Engineer: The target is an AraC family transcriptional regulator from Parabacteroides.

Target sequence: MSIRYAKSRLSEEEMERNCEKIQSFLRYSDDYKNPNLCIWDISRATGITPAAISQSLNRFLKQNFFDVVNSRRLEEVKRILLSDNTSSFTIESVASDCGFRSRSTFYTAFNKLEGTSPAKWLKVALKTNKANKQIPPGG

Starting minibinder: DEELENDIYDKFQILQSEFLANLDVEFGKELLKILKKFLKYVKNPEHRRQIRRLQRYIRRYLRKNA

Backbone model:
């Protein structure tokens, strides 16, 4: 047999579709809040093999599985921290409720994403929200 | 110890994703050694199950491709 098979790689379009399925799963379920969520769980939910998941995320989004799930968790943390319903929650309790299993992992992931600590980020974000609400309409 | 196990399991998840994305035979061989060491420290049954699942996947992959 002298003929070699030409390829074994996902196309750009396949990788994009896979990433959309994975992000849709993370967006429309609360499974990211489970600190034990693993690539095999997403494989079962989406029908995409674990290798194709990792290849699609790495090559199309430039992120590994751990980063993608933690990015979704951080999105929810930020949403909760900016909501009016946070009267008794600490930053760490919100992170734990969103699926972070340890403080160090949360602070490392937050700093990687935002470039600053959660507390400093929140202080700035609350000022921005107050400033935006005080801007006169139409100007 | 619980914080150490959590840190080891987070490292496991990163290494798993990197192997699955690249499927490098030599990295797979090295990763099997690393996972064996992780199992000495990881006690949580679900974490152990996931580590052993990756070991089986790597061994199967190496059998076909190494």
């Amino acid at each position: 047999m002298s003929i070699r098979y030409a390829k074994s790689r996902l196309s750009e379009e396949e990788m994009e579709r896979n990433c959309e399925k994975i992000q849709s799963f993370l967006r429309y379920s609360d499974d990211y809040k489970n600190p034990n969520l693993c690539i095999w769980d997403i494989s079962r939910a989406t029908g995409i093999t674990p290798a194709a998941i990792s290849q699609s995320l790495n090559r199309f989004l430039k992120q590994n599985f751990f980063d993608v799930v933690n990015s979704r968790r951080l999105e929810e943390v930020k949403r909760i921290l900016l909501s009016d319903n946070t009267s008794s929650f600490t930053i760490e309790s919100v992170a734990s409720d969103c699926g972070f299993r340890s403080r160090s992992t949360f602070y490392t992931a937050f700093n990687k994403l935002e470039g600053t600590s959660p507390a400093k980020w929140l202080k700035v974000a609350l000022k921005t929200n107050k400033a935006n609400k005080q801007i006169p309409p139409g100007g | 110890d619980e914080e150490l196990e959590n840190d080891i399991y987070d490292k496991f998840q990163i290494l798993q994703s990197e192997f699955l994305a690249n499927l490098d035979v030599e990295f797979g061989k090295e990763l099997l050694k690393i996972l064996k060491k992780f199992l000495k420290y990881v006690k949580n049954p679900e974490h152990r199950r996931q580590i052993r699942r990756l070991q089986r996947y790597i061994r199967r992959y190496l059998r076909k491709n190494a």

Analyst: All structures and binding outcomes here are computed, and none has been checked by experiment.

Engineer: What do A21Q and Y57Q do together?

Analyst: The binder's Ala21, in helix 1, meets the target's Ser54, Asn58 and Arg59, while Tyr57, in helix 3, rests against the target's Trp40. Predicted binding is sharply reduced. The variant cannot be placed reliably, and either replacement could be responsible.

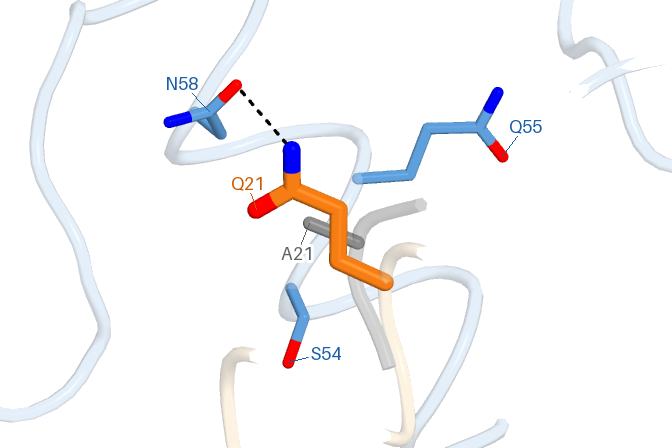
A21Q beside the target's Ser54, Gln55 and Asn58, with the old side chain gray, the new one orange and target residues blue. The close-ups each come from a single predicted structure, whose polar contacts are dashed; a bond that most other predictions lack is treated as absent in the text.

Engineer: And Y9L?

Analyst: Tyr9, in helix 1, has no consistent partner. Predicted binding is unchanged. Leucine reaches the target's Arg101, apparently to little effect, so the starting design remains the template.

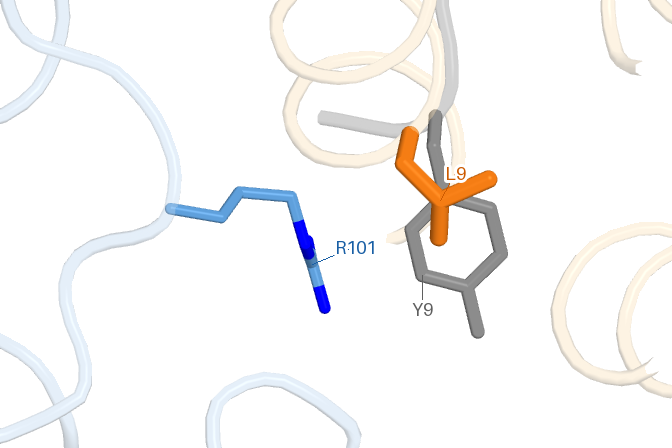
Y9L with the target's Arg101.

Engineer: What about D10E?

Analyst: Asp10, in helix 1, touches the target's Phe66 and hydrogen-bonds to Thr105. Predicted binding is improved, making this the template. Glutamate keeps only the Phe66 contact, while the binder's Gln50 gains a hydrogen bond to the target's Asn36 backbone. The extra methylene may fit the aromatic ring better at the same charge.

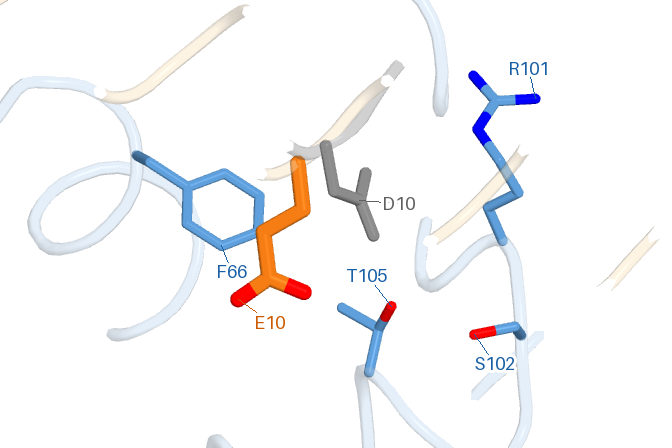
D10E among the target's Phe66, Arg101, Ser102 and Thr105.

Engineer: How does Y9F with A21G fare?

Analyst: Tyr9 only grazes the target's Pro35 to Leu37 and Arg101, and Ala21 sits against its Ser54 and Asn58. The variant scores far below the template. Phe9 brushes Arg101, and Gly21 makes just a backbone hydrogen bond to Ser54. Glycine removes packing and tends to loosen helices, a plausible cause, though the replacements aren't separated.

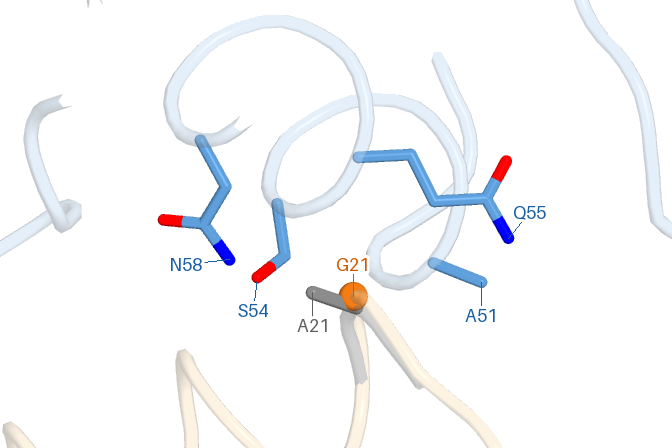
A21G near the target's Ser54, Gln55 and Asn58.

Engineer: What happens with Q50R?

Analyst: Gln50, in helix 3, hydrogen-bonds to the target's Asn36 backbone and lies against Cys38. Arginine is expected to hurt badly. No dependable binding arrangement emerges, perhaps because a longer, charged side chain cannot fit where the neutral amide does.

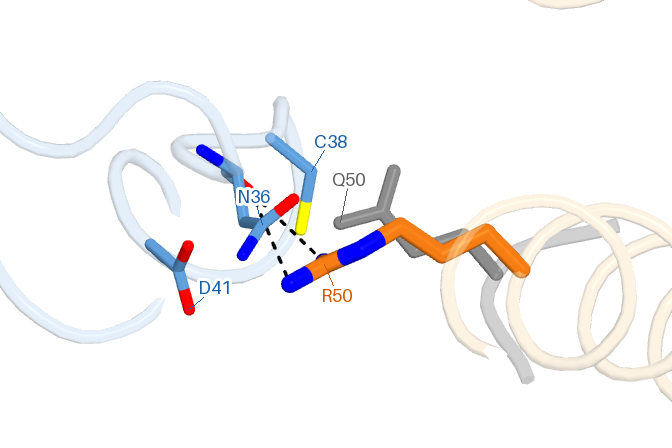
Q50R with the target's Asn36, Cys38 and Asp41.

Engineer: And A21H?

Analyst: Ala21's methyl lies against the target's Ser54 and Asn58. This variant is a much poorer predicted binder. Histidine forms hydrogen bonds with both, but the binder's Ile14 leaves the target's Phe66. The ring may be too bulky to let helix 1 settle.

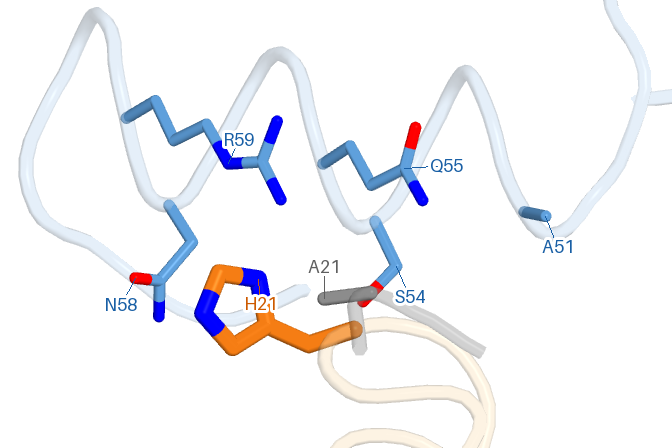
A21H facing the target's Ser54, Gln55, Asn58 and Arg59.

Engineer: What does R53T do?

Analyst: Arg53, in helix 3, leans on the target's Trp40. The replacement is predicted to boost binding and joins the template. Threonine keeps that contact, although the binder's Ile14 loses the target's Phe66. A compact side chain may meet the indole with less flexibility to give up.

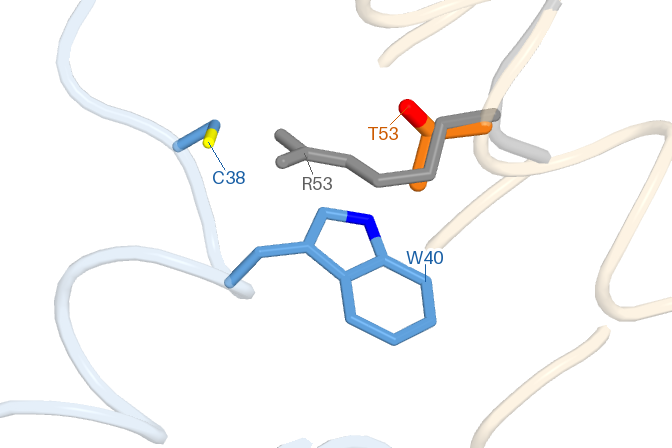
R53T beside the target's Cys38 and Trp40.

Engineer: And T53H at the same position?

Analyst: Thr53 touches the target's Trp40. Predicted binding is reduced. Histidine also touches it, and the binder's Tyr9 and Gln13 gain hydrogen bonds to the target's backbone, while Ala21 loses one to Ser54. As with arginine, size may be the drawback.

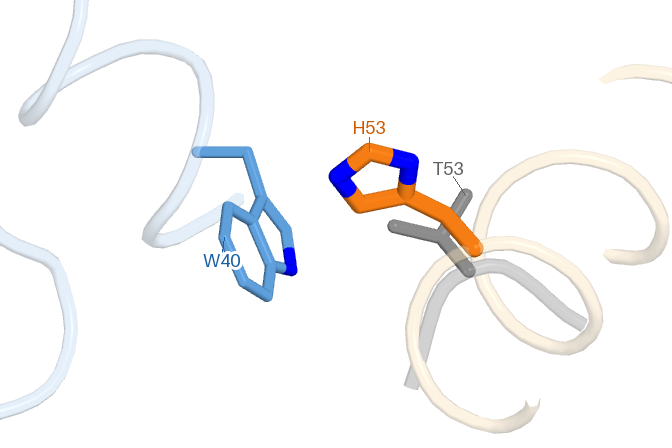
T53H with the target's Trp40.

Engineer: What if Y9H accompanies T53H?

Analyst: Tyr9 skims the target's Pro35 to Leu37, and Thr53 meets its Trp40. The pair scores well below the template. His53 stays on Trp40, while His9 only brushes Pro35. The drop exceeds that of T53H alone, possibly because the hydrogen bond Tyr9 makes in that variant is unavailable.

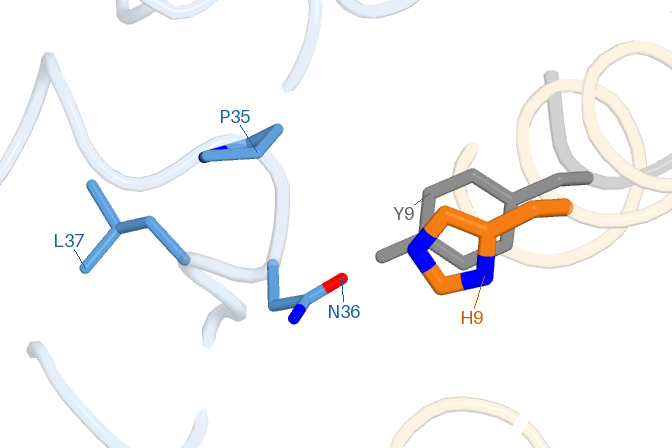
Y9H near the target's Pro35, Asn36 and Leu37.

Engineer: How about Q13E?

Analyst: Gln13, in helix 1, rests on the target's Phe66. The replacement is predicted to diminish binding. Glutamate holds the same contact, so the contacts leave the loss unexplained.

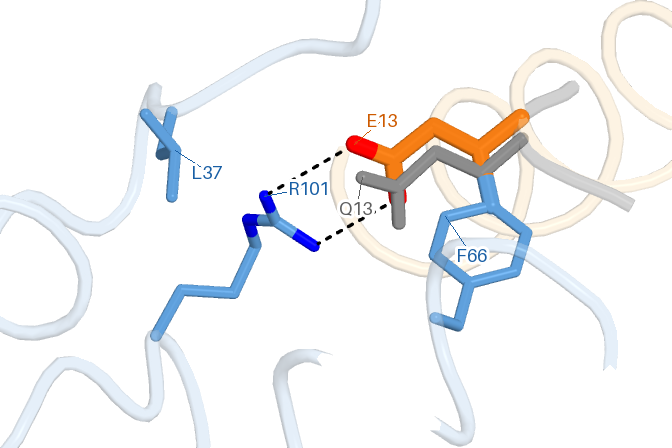
Q13E with the target's Leu37, Phe66 and Arg101.

Engineer: What about S17D with A21V?

Analyst: Ser17, in helix 1, hydrogen-bonds to the target's Ser54 and Asn58. Ala21 touches both of those and Gln55, with backbone hydrogen bonds to Ser54 and Arg59. This is a better predicted binder and becomes the template.

Asp17 hydrogen-bonds to the target's Ser54 and Phe65 backbone and touches Asn64. Val21 nestles against Ser54 and Asn58, with backbone hydrogen bonds to Gln55 and Arg59, and the binder's Leu20 gains one to Gln55. A carboxylate accepting hydrogen bonds and a modestly larger hydrophobic group may seat the helix better, but neither can be credited alone.

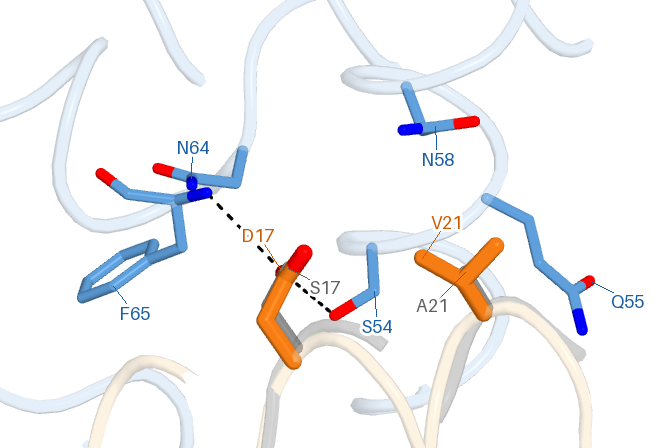
S17D and A21V with the target's Ser54, Gln55, Asn58, Asn64 and Phe65.

Engineer: How does Y9H do by itself on this template?

Analyst: Tyr9 now lies against the target's Arg101. Predicted binding is unchanged. Histidine has no lasting contact, suggesting that this one is dispensable here.

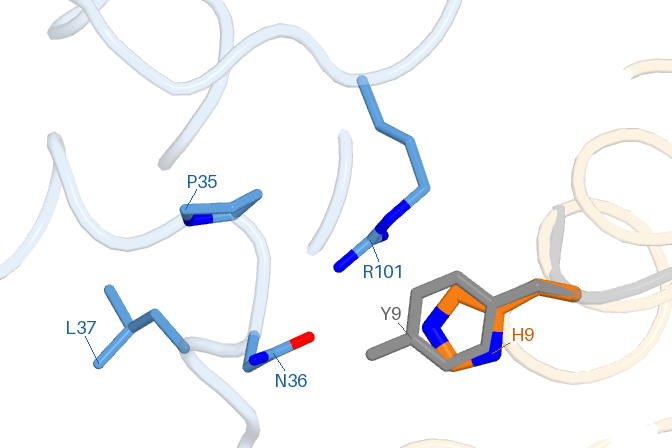
Y9H with the target's Pro35, Asn36, Leu37 and Arg101.

Engineer: And Q13E on this template?

Analyst: Gln13 still touches the target's Phe66. The variant scores level with the template. Glutamate keeps that contact, while the binder's Asn6 loses the target's Arg101. The earlier penalty seems to depend on the surrounding sequence.

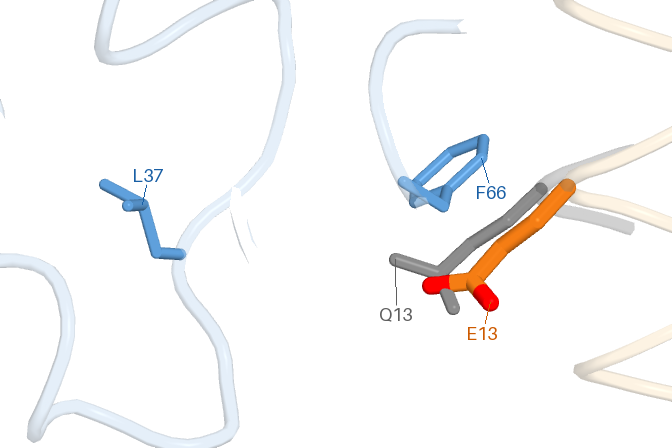
Q13E beside the target's Leu37 and Phe66.

Engineer: What does D24E do?

Analyst: Asp24 sits in a binder loop without a regular partner. The replacement is expected neither to help nor to hurt. Glutamate finds no partner either, and the charge is the same.

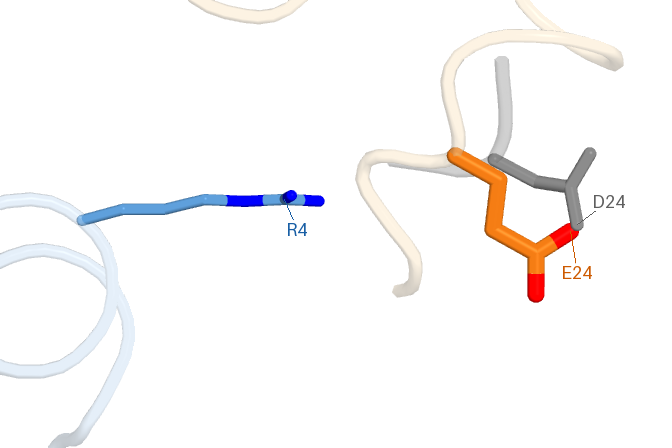
D24E with the target's Arg4.

Engineer: And V21R?

Analyst: Val21 fits against the target's Ser54 and Asn58. Arginine is predicted to diminish binding. It touches Asn58 and makes backbone hydrogen bonds to Ser54 and Gln55, but the Ser54 packing and the bond to Arg59 go, as does the binder's Leu20 bond to Gln55. Again, a large side chain seems to fit poorly.

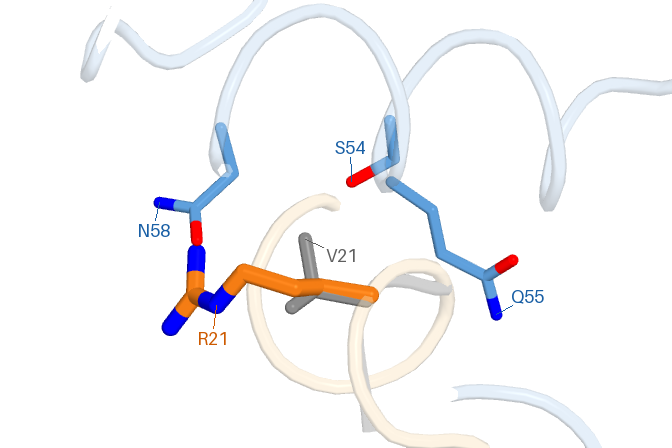
V21R facing the target's Ser54, Gln55 and Asn58.

Engineer: What about D1S with N22H?

Analyst: Neither Asp1, at the binder's tip, nor Asn22, in helix 1, steadily touches the target. Predicted binding is greatly reduced. The new residues make no steady contact either, yet the binder shifts. Its Glu10 gains the target's Thr105, its Gln16 trades a hydrogen bond to Trp40 for packing, and its Glu46 and Gln50 lose Asn36. The cause appears indirect and can't be assigned to either replacement.

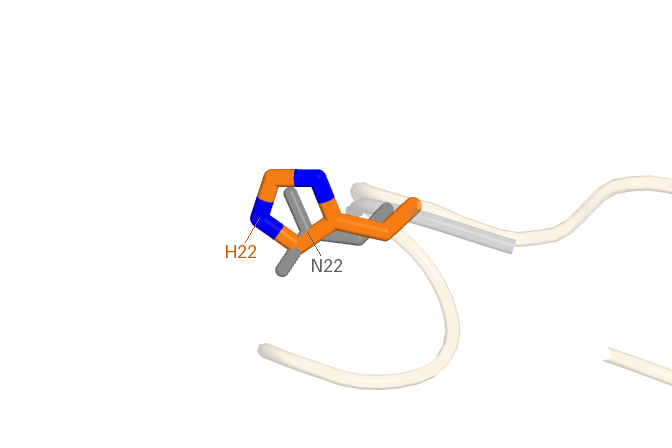
N22H, with no target residue near enough to draw.

Engineer: How do Q16E and D24E fare together?

Analyst: Gln16, in helix 1, hydrogen-bonds to the target's Trp40, while Asp24 has no stable partner. The variant scores about the same as the template. Glu24 stays free and Glu16 keeps the bond, probably because either side chain can accept it from the indole NH.

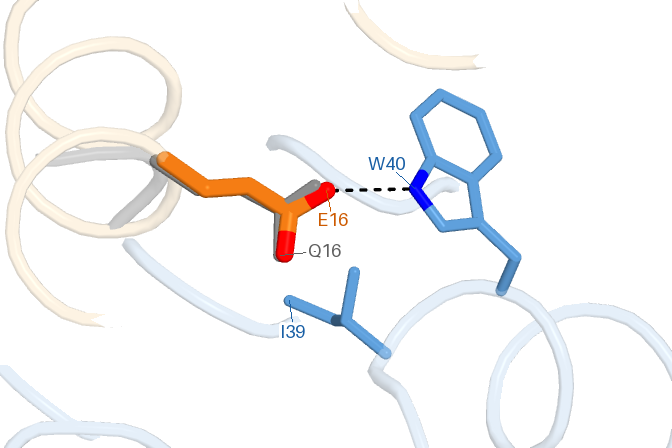
Q16E with the target's Ile39 and Trp40.

Engineer: And Y9R with E10V?

Analyst: Tyr9 contacts the target's Arg101, and Glu10 its Phe66. Predicted binding is essentially unchanged. Arg9 lies against Arg101 despite their like charges, and Val10 just grazes Thr105. Glu10's contact may be dispensable here, or the two effects may cancel.

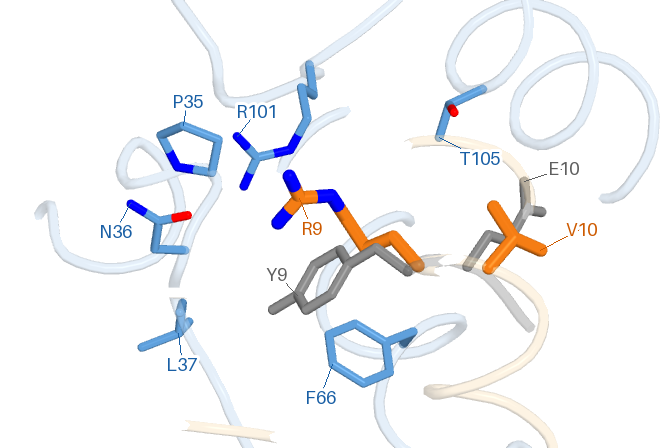
Y9R and E10V near the target's Asn36, Phe66, Arg101 and Thr105.

Engineer: What happens with E10D and Q16P?

Analyst: Glu10 touches the target's Phe66, and Gln16 hydrogen-bonds to its Trp40. The pair is expected to hurt severely. No reliable complex is predicted. Proline within a helix is the likelier cause, since it disrupts backbone hydrogen bonding, but the return to aspartate may contribute.

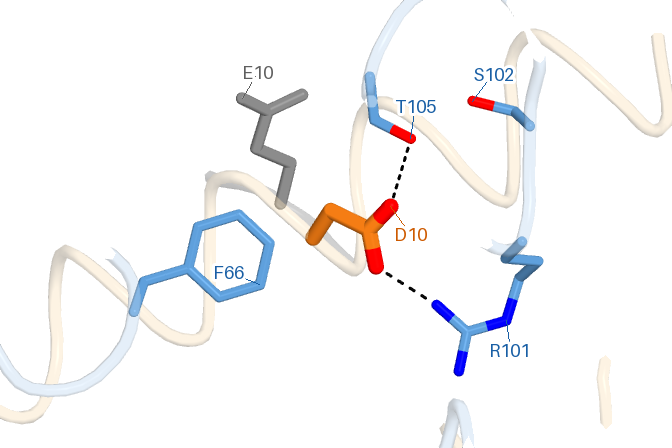
E10D among the target's Phe66, Arg101, Ser102 and Thr105.

Engineer: Which design comes out best?

Analyst: The template carrying D10E, S17D, A21V and R53T. It is a far better predicted binder than the start, and its interface is modelled with confidence.

Final sequence: DEELENDIYEKFQILQDEFLVNLDVEFGKELLKILKKFLKYVKNPEHRRQIRTLQRYIRRYLRKNA

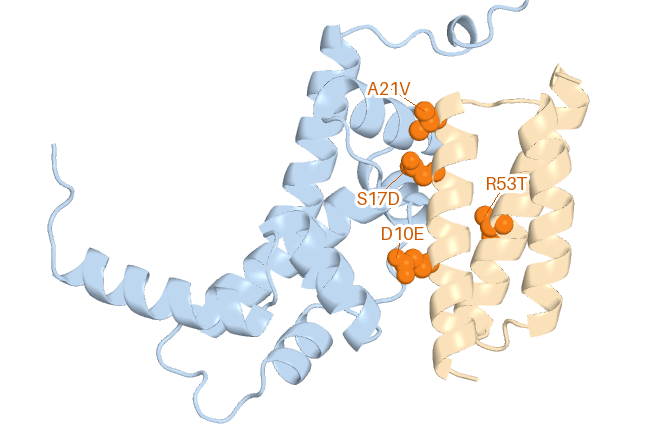
The final complex, with the target pale blue, the binder pale orange and side chains that differ from the start as orange spheres.

Engineer: So what does this target want from a binder?

Analyst: The predictions favor a close fit from helices 1 and 3. On helix 1, that means glutamate over aspartate at 10, by the target's Phe66, and a hydrogen-bond acceptor at 16 for its Trp40. Leu20 covers the target's Ile39, Pro50 and Ala51. Aspartate at 17 is favored together with a small hydrophobic residue, valine, at 21, against the target's helix bearing Ser54 and Asn58.

On helix 3, they favor glutamine at 50 for the target's Asn36 backbone and compact threonine at 53, which shares the target's Trp40 with Tyr57. Binder positions 9 and 24 look more tolerant.

They disfavor histidine or arginine at 21 and 53, and arginine at 50. Glycine at 21, proline at 16, glutamine at 21 or 57, and D1S with N22H are also suspect, though each appears only in paired replacements.